Interviewer: What surface of the target, a DUF1653 domain-containing protein, does this nanobody cover?

Designer: A patch of strands and loops rich in aromatic and basic side chains, with a little helix alongside.

Interviewer: The target sequence is: MSELLPGRYRHFKGNEYQVIGTATHSETGDTLVVYRPLYGDRALWVRPLAMFTESVERDGKTQPRFARIGPMATEN

The starting binder, numbered sequentially rather than by an antibody scheme, is: QVQLVESGGGSVQAGGSLRLSCAASGNLDIFSTLGWFRQGPGKEREGVASIDDDTRRTYYTDSVKGRFTISQDNAKNTIYLQMNSLKPEDTAMYFCAGALREIPFKLKPEQYSYWGRGTQVTVSS

Folding the sequences together gives this model.
Amino acid sequence: MSELLPGRYRHFKGNEYQVIGTATHSETGDTLVVYRPLYGDRALWVRPLAMFTESVERDGKTQPRFARIGPMATEN
Amino acid sequence: QVQLVESGGGSVQAGGSLRLSCAASGNLDIFSTLGWFRQGPGKEREGVASIDDDTRRTYYTDSVKGRFTISQDNAKNTIYLQMNSLKPEDTAMYFCAGALREIPFKLKPEQYSYWGRGTQVTVSS
């Protein structure tokens, strides 16, 4: 099983997210990333692991969809 | 400040087609999600179609699936709504809208912060 480190991630469009971890969809067996935006209401979202971790290509430039930028800061 | 300007509205007979355009004064890449909305007389604004620049997925309200297609042309800094098999109930003011950040509800107007002033589509029977 692939291990996705929890922490703070930056999307290629610039927004930041907290990755909590991964979960298994109990009916399909799919691995989902559990994460939240660091903006708005900060609700939890899920996305397939493969899509979360894949690279994207825009204008001939390839970069990760989400790149880990570190642990979550100590927050209140 | 980025502005969104719709064009391509007009009158058409039922069964006909129209293609709406929405040009941005700045780079469309600032938007995470772009969409088309419409408002008929006495009705609330409703989502029609949207495109998520993150995943390139498109979303459609049920009443337009199979008839309308949203697309994006980054070279022209424009999004389009191709409307085929038009019906009188498609008559409405059509608006282009954008959201700077990822949104969970791709067809809810309250999720969008940037709006054009609209273009009228009228479908006669």
């Amino acid at each position: 099983m692939s291990e996705l480190l929890p922490g703070r991630y930056r999307h290629f469009k610039g927004n930041e997210y907290q990755v909590i971890g991964t979960a298994t969809h109990s009916e399909t067996g799919d691995t989902l990333v559990v994460y939240r935006p660091l903006y708005g209401d900060r609700a939890l979202w899920v996305r397939p692991l493969a899509m979360f971790t894949e690279s994207v290509e825009r204008d001939g430039k390839t970069q990760p969809r989400f790149a880990r930028i570190g642990p979550m800061a100590t927050e209140n | 400040q980025v502005q969104l300007v719709e064009s391509g509205g007009g009158s058409v007979q039922a069964g006909g087609s129209l293609r709406l355009s929405c040009a941005a004064s700045g780079n469309l890449d600032i938007f995470s999600t772009l969409g088309w909305f419409r408002q008929g007389p006495g009705k609330e604004r409703e989502g029609v179609a949207s495109i998520d620049d993150d995943t390139r997925r498109t979303y459609y309200t049920d009443s337009v699936k199979g008839r309308f297609t949203i697309s994006q042309d980054n070279a022209k800094n424009t999004i389009y709504l191709q409307m085929n098999s038009l019906k009188p109930e498609d008559t409405a003011m059509y608006f282009c809208a954008g959201a700077l950040r990822e949104i969970p509800f791709k067809l809810k107007p309250e999720q969008y912060s940037y709006w054009g002033r609209g273009t009228q589509v009228t479908v006669s029977s």

Designer: All structures and outcomes here are computed predictions, and none is confirmed by experiment.

Interviewer: What happens with S32F, R56G, R101Y and E102R?

Designer: Predicted binding is reduced, and the pose shifts. Binder position 102 trades a salt bridge with target Arg47 for one with target Glu54, but lies near the like-charged Arg65. Binder Tyr101 loses the arginine's contacts with target Asn15 and Tyr39. The starting design remains the parent.

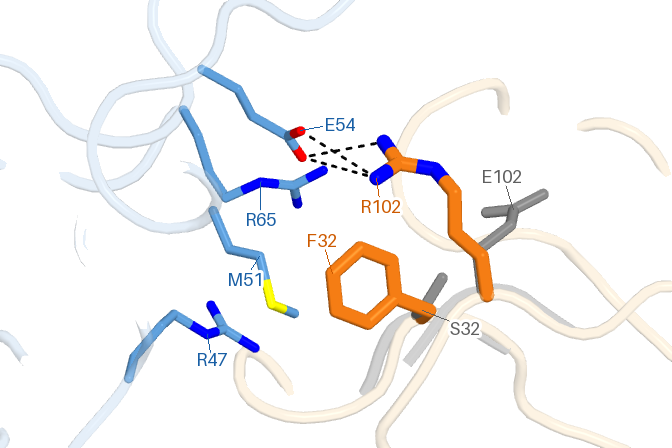
E102R and S32F near target Arg47, Met51, Glu54 and Arg65, the old binder overlaid on the new pose, with old side chains gray, new ones orange and target residues blue. These views use one predicted model apiece and draw its polar contacts as dashes; the discussion ignores those that don't recur across predictions.

Interviewer: And D53Q with E102V?

Designer: A large predicted loss, with no reliable pose. In the parent's CDR2, Asp53 pairs with target Lys13, and in CDR3, Glu102 pairs with target Arg47. Both charges disappear together, so their effects can't be separated.

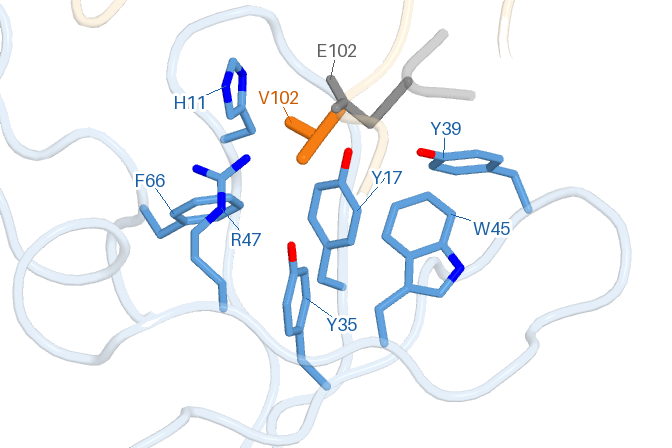
E102V beside target Trp45 and Arg47.

Interviewer: What about D29R and E102M?

Designer: Predicted binding is improved, and this becomes the parent. In CDR1, Arg29 turns a likely repulsion from target Asp59 into a salt bridge. Binder Met102 gives up the pairing with target Arg47 but nestles against His11, Tyr17, Trp45 and Phe66, rings that plausibly suit a flexible, nonpolar chain.

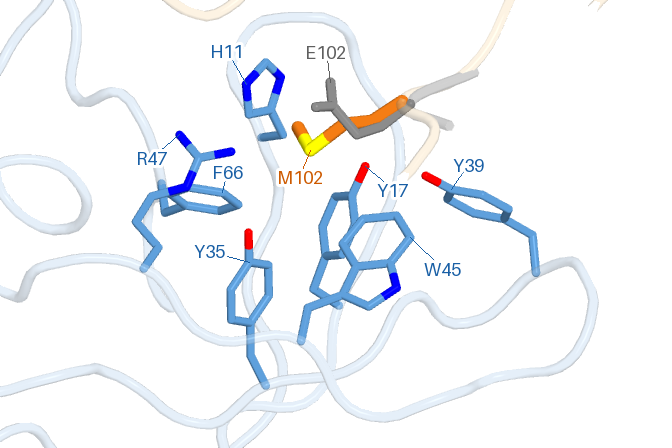
E102M among target His11, Tyr17, Trp45 and Phe66.

Interviewer: Then R29D, R56G, R101Y and M102E?

Designer: The modelled interface deteriorates sharply, leaving no dependable pose. This undoes both adopted substitutions and removes the binder arginines that rest against target Arg58, Asn15 and Tyr39.

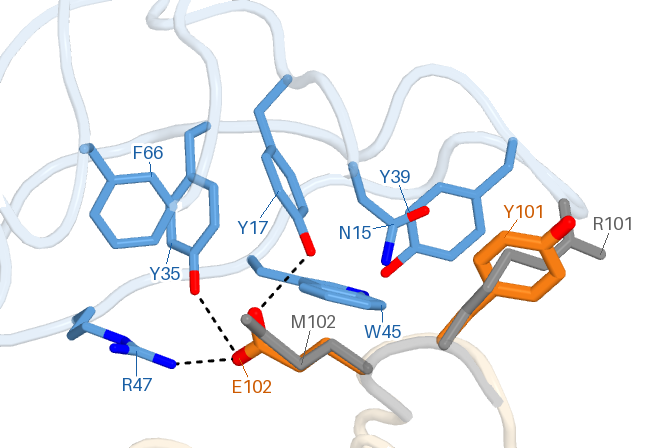
M102E and R101Y near target Asn15, Tyr39 and Arg47.

Interviewer: How do R29F, D54E, T55V and R56T fare?

Designer: This is expected to be a much weaker binder, and its placement is uncertain. Phenylalanine can't form the parent's salt bridge with target Asp59, and CDR2 changes where it meets target Arg47, Arg58 and Arg65. No single cause is isolated.

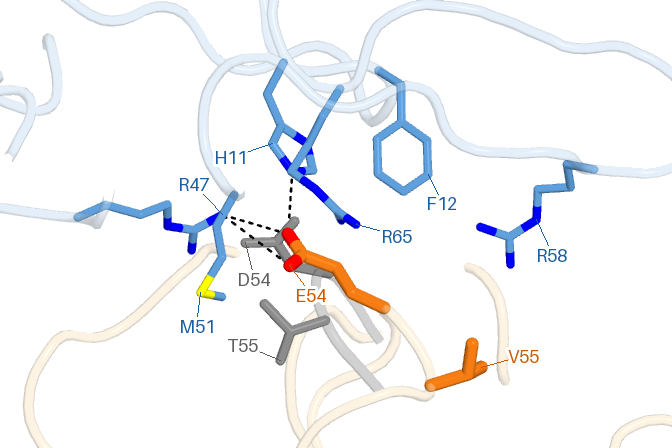
D54E and T55V near target Arg47, Met51 and Arg65.

Interviewer: What of L28I, S32Y, R101K and K108R?

Designer: They bring a predicted gain and are carried forward. Where serine only grazed target Lys13, binder Tyr32 lies against His11, Lys13 and Asn15 and hydrogen-bonds to Asn15, including its backbone. A ring with a polar tip seems suited to that spot, though the credit is shared. Binder Lys101 keeps contact with target Tyr39 but not Asn15, while Ile28 and Arg108 make no lasting contact.

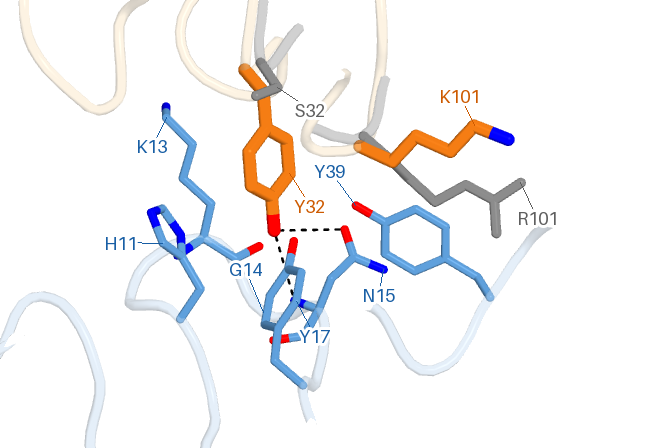
S32Y and R101K near target His11, Lys13, Asn15 and Tyr39.

Interviewer: And R29S, T55I, L100S and P104S?

Designer: Predicted binding is essentially unchanged, so the parent stays. The binder loses its salt bridge with target Asp59 and its contact with Trp45 through position 104. Binder Ile55 now leans on target Met51 and Asp53 pairs with target Arg58, which may compensate.

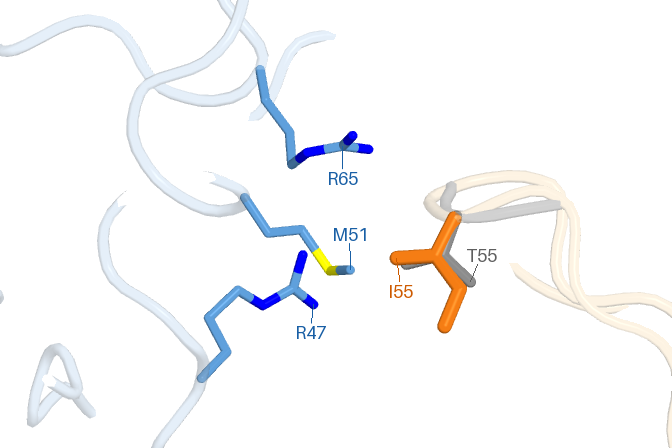
T55I beside target Met51.

Interviewer: What do T55Y, R57G, M102Y and I103M do?

Designer: Predicted binding is greatly reduced. Binder Tyr102 hydrogen-bonds to target Arg47 but lacks methionine's contacts with His11, Tyr17 and Phe66, perhaps because a rigid ring fits poorly there. Binder Tyr55 reaches target Met51 and Arg65, while binder Asp54 loses its hydrogen bond to the Arg65 backbone.

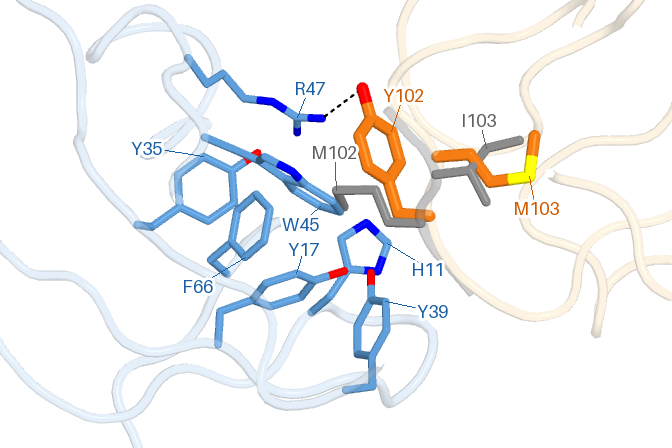
M102Y and I103M near target Tyr17, Trp45 and Arg47.

Interviewer: How about F31P, Y32L, L100D and K101R?

Designer: The modelled interface deteriorates. Binder Leu32 can't make tyrosine's hydrogen bonds to target Asn15, although binder Asp100 gains a backbone bond there. Proline has no amide hydrogen, which may explain why position 31 loses its backbone bond to target Lys13. Binder Arg29 also lets go of target Lys13 and Asp59.

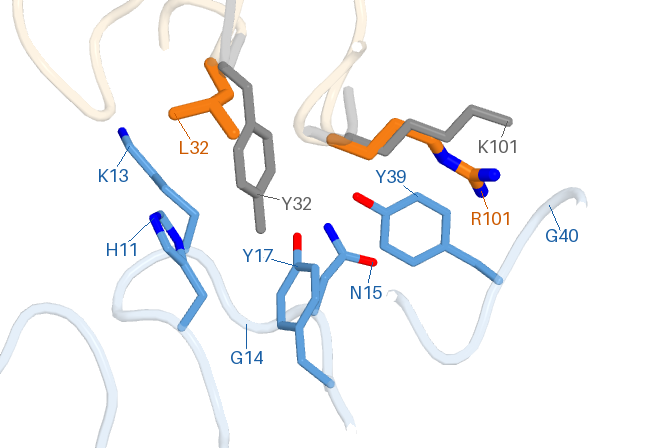
Y32L and K101R near target Lys13, Asn15 and Tyr39.

Interviewer: And F31L, Y32F, D54Y and K101R?

Designer: The predicted loss is large, and no pose is trustworthy. The parent's Asp54 bridges target Arg47 and Arg65, which a bulky, neutral tyrosine can't do. Binder Phe32 also lacks a hydroxyl to offer target Asn15. Either could contribute.

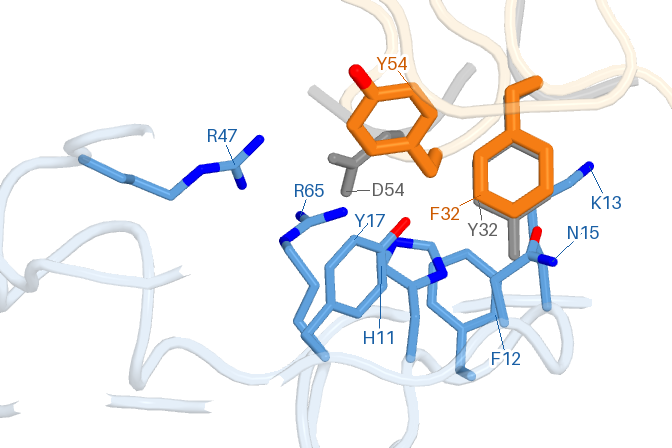
D54Y and Y32F near target Asn15, Arg47 and Arg65.

Interviewer: What comes of D54E, L100P, Q111E and S113D?

Designer: The modelled interface improves, making this the parent. Binder Glu54 keeps aspartate's salt bridges and hydrogen bonds, and its longer chain also reaches target Phe12. So D54E alone probably doesn't explain the earlier loss that included it. Binder Thr55 settles against target Met51, and Met102 against target Tyr35. Binder Pro100 only brushes the target and the acids at 111 and 113 make no stable contact, though indirect effects are possible.

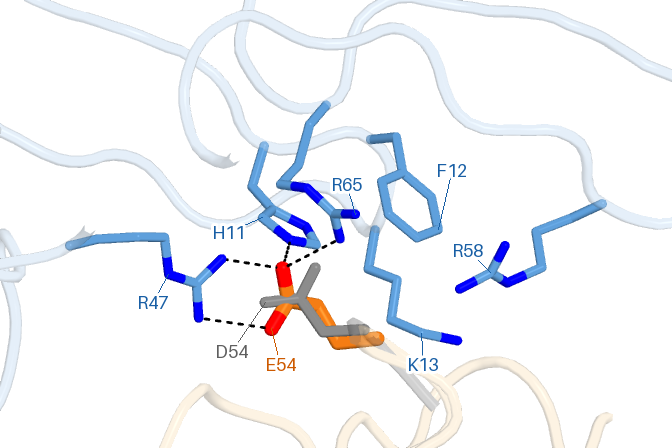
D54E among target His11, Phe12, Arg47 and Arg65.

Interviewer: Then R29D, Y32H, P100L and M102E?

Designer: Predicted binding is sharply reduced, despite new polar contacts. Binder Asp29 pairs with target Lys13 and Arg58, and Glu102 bonds to target Tyr17, Tyr35 and Arg47. But most of methionine's nonpolar contact is gone, and burying a charge may be costly. Binder His32 also misses the backbone of target Asn15.

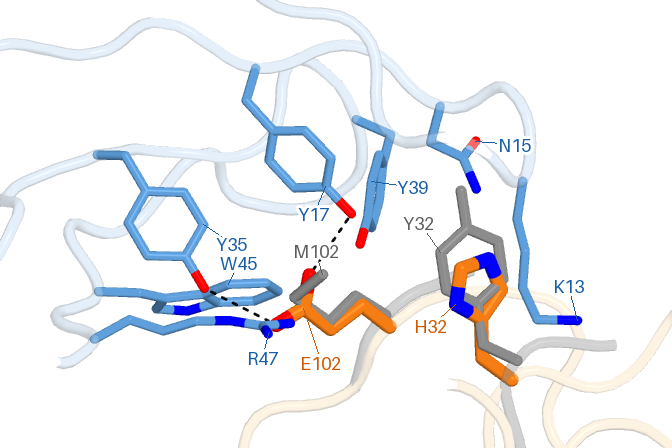
M102E and Y32H near target Asn15, Tyr17, Tyr35 and Arg47.

Interviewer: What about F31L, R56E, R57K and M102L?

Designer: Predicted binding holds about level, and the parent is kept. Binder Leu102 retains most of methionine's aromatic neighbours, and Leu31 preserves the backbone bond to target Lys13. Binder position 56 loses touch with target Glu57 and Arg58, at little apparent net cost.

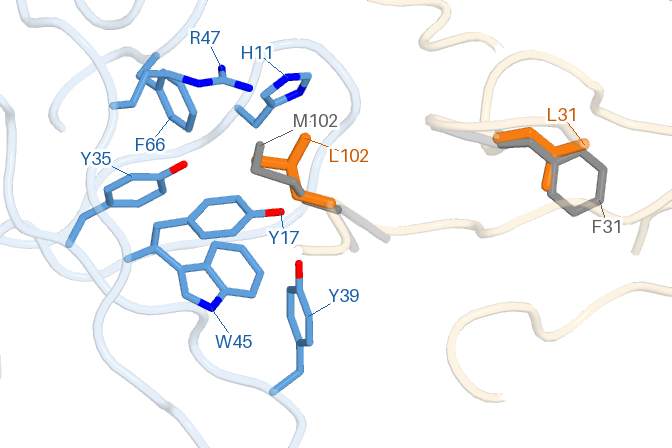
M102L and F31L, with target His11, Tyr17, Trp45 and Phe66.

Interviewer: And R29K, F31M, E54F and R57K?

Designer: A far weaker binder is expected, with no credible pose. Both lysines conserve charge, but binder Phe54 removes the acid between target Arg47 and Arg65, making it the likeliest cause.

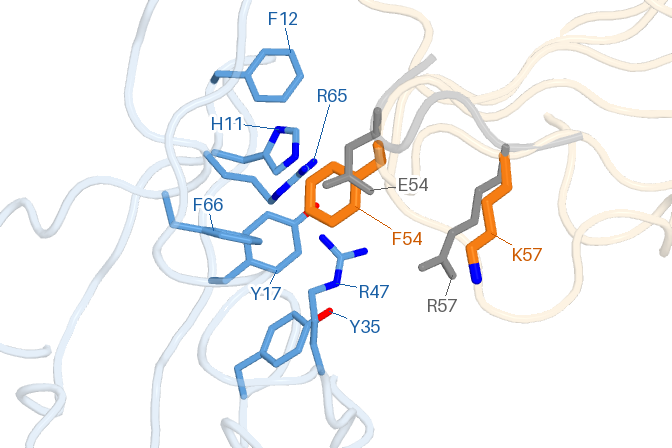
E54F and R57K overlaid on the parent's pose, with target Arg47 and Arg65.

Interviewer: How do F31G, Y32Q, E54W and K101M turn out?

Designer: Predicted binding falls steeply, and the pose is unresolved. An aromatic again replaces the binder's acid at 54, while the ring that lay against target His11, Lys13 and Asn15 goes too.

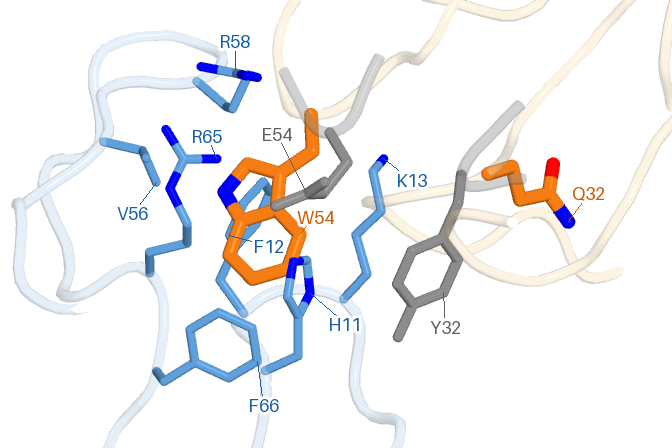
E54W and Y32Q overlaid on the parent's pose, with target His11, Lys13 and Arg65.

Interviewer: What about P100L with P104L?

Designer: That is a predicted loss. Both leucines keep the prolines' contacts, with target Asn15 and Trp45, so local contacts don't explain it. Binder Asp53 and Glu54 lose backbone hydrogen bonds to the target, hinting that a looser CDR3 may alter the seating.

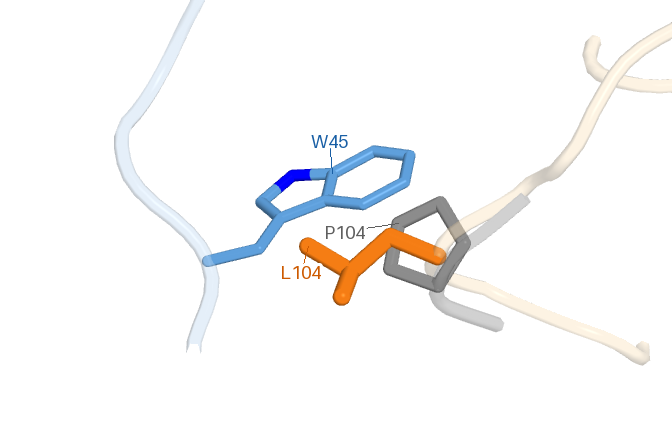
P104L beside target Trp45.

Interviewer: Which design comes out best?

Designer: The parent that gains D54E, L100P, Q111E and S113D. It has a confident modelled interface and is expected to be a far stronger binder than the start. Its sequence is: QVQLVESGGGSVQAGGSLRLSCAASGNIRIFYTLGWFRQGPGKEREGVASIDDETRRTYYTDSVKGRFTISQDNAKNTIYLQMNSLKPEDTAMYFCAGAPKMIPFKLRPEEYDYWGRGTQVTVSS

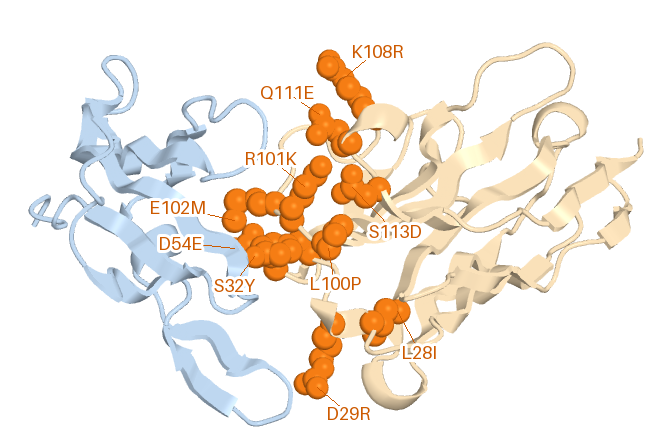
The final complex, target pale blue and binder pale orange, with side chains that differ from the start as orange spheres.

Interviewer: So what does this target want from a binder?

Designer: The predictions favor an acid at binder position 54, between target Arg47 and Arg65, and methionine or leucine at 102, among the target's aromatic rings. They favor tyrosine at 32 for target Asn15, with Asp53 retained against target Lys13. Arginine at 29 complements target Asp59, though serine is tolerated in one combination. The best design also rests Lys101 on target Tyr39 and Pro104 on target Trp45.

They disfavor aromatics at 54, charge or tyrosine at 102, proline at 31, and leucines replacing the prolines at 100 and 104 together. Since substitutions always come in groups, each preference is an inference.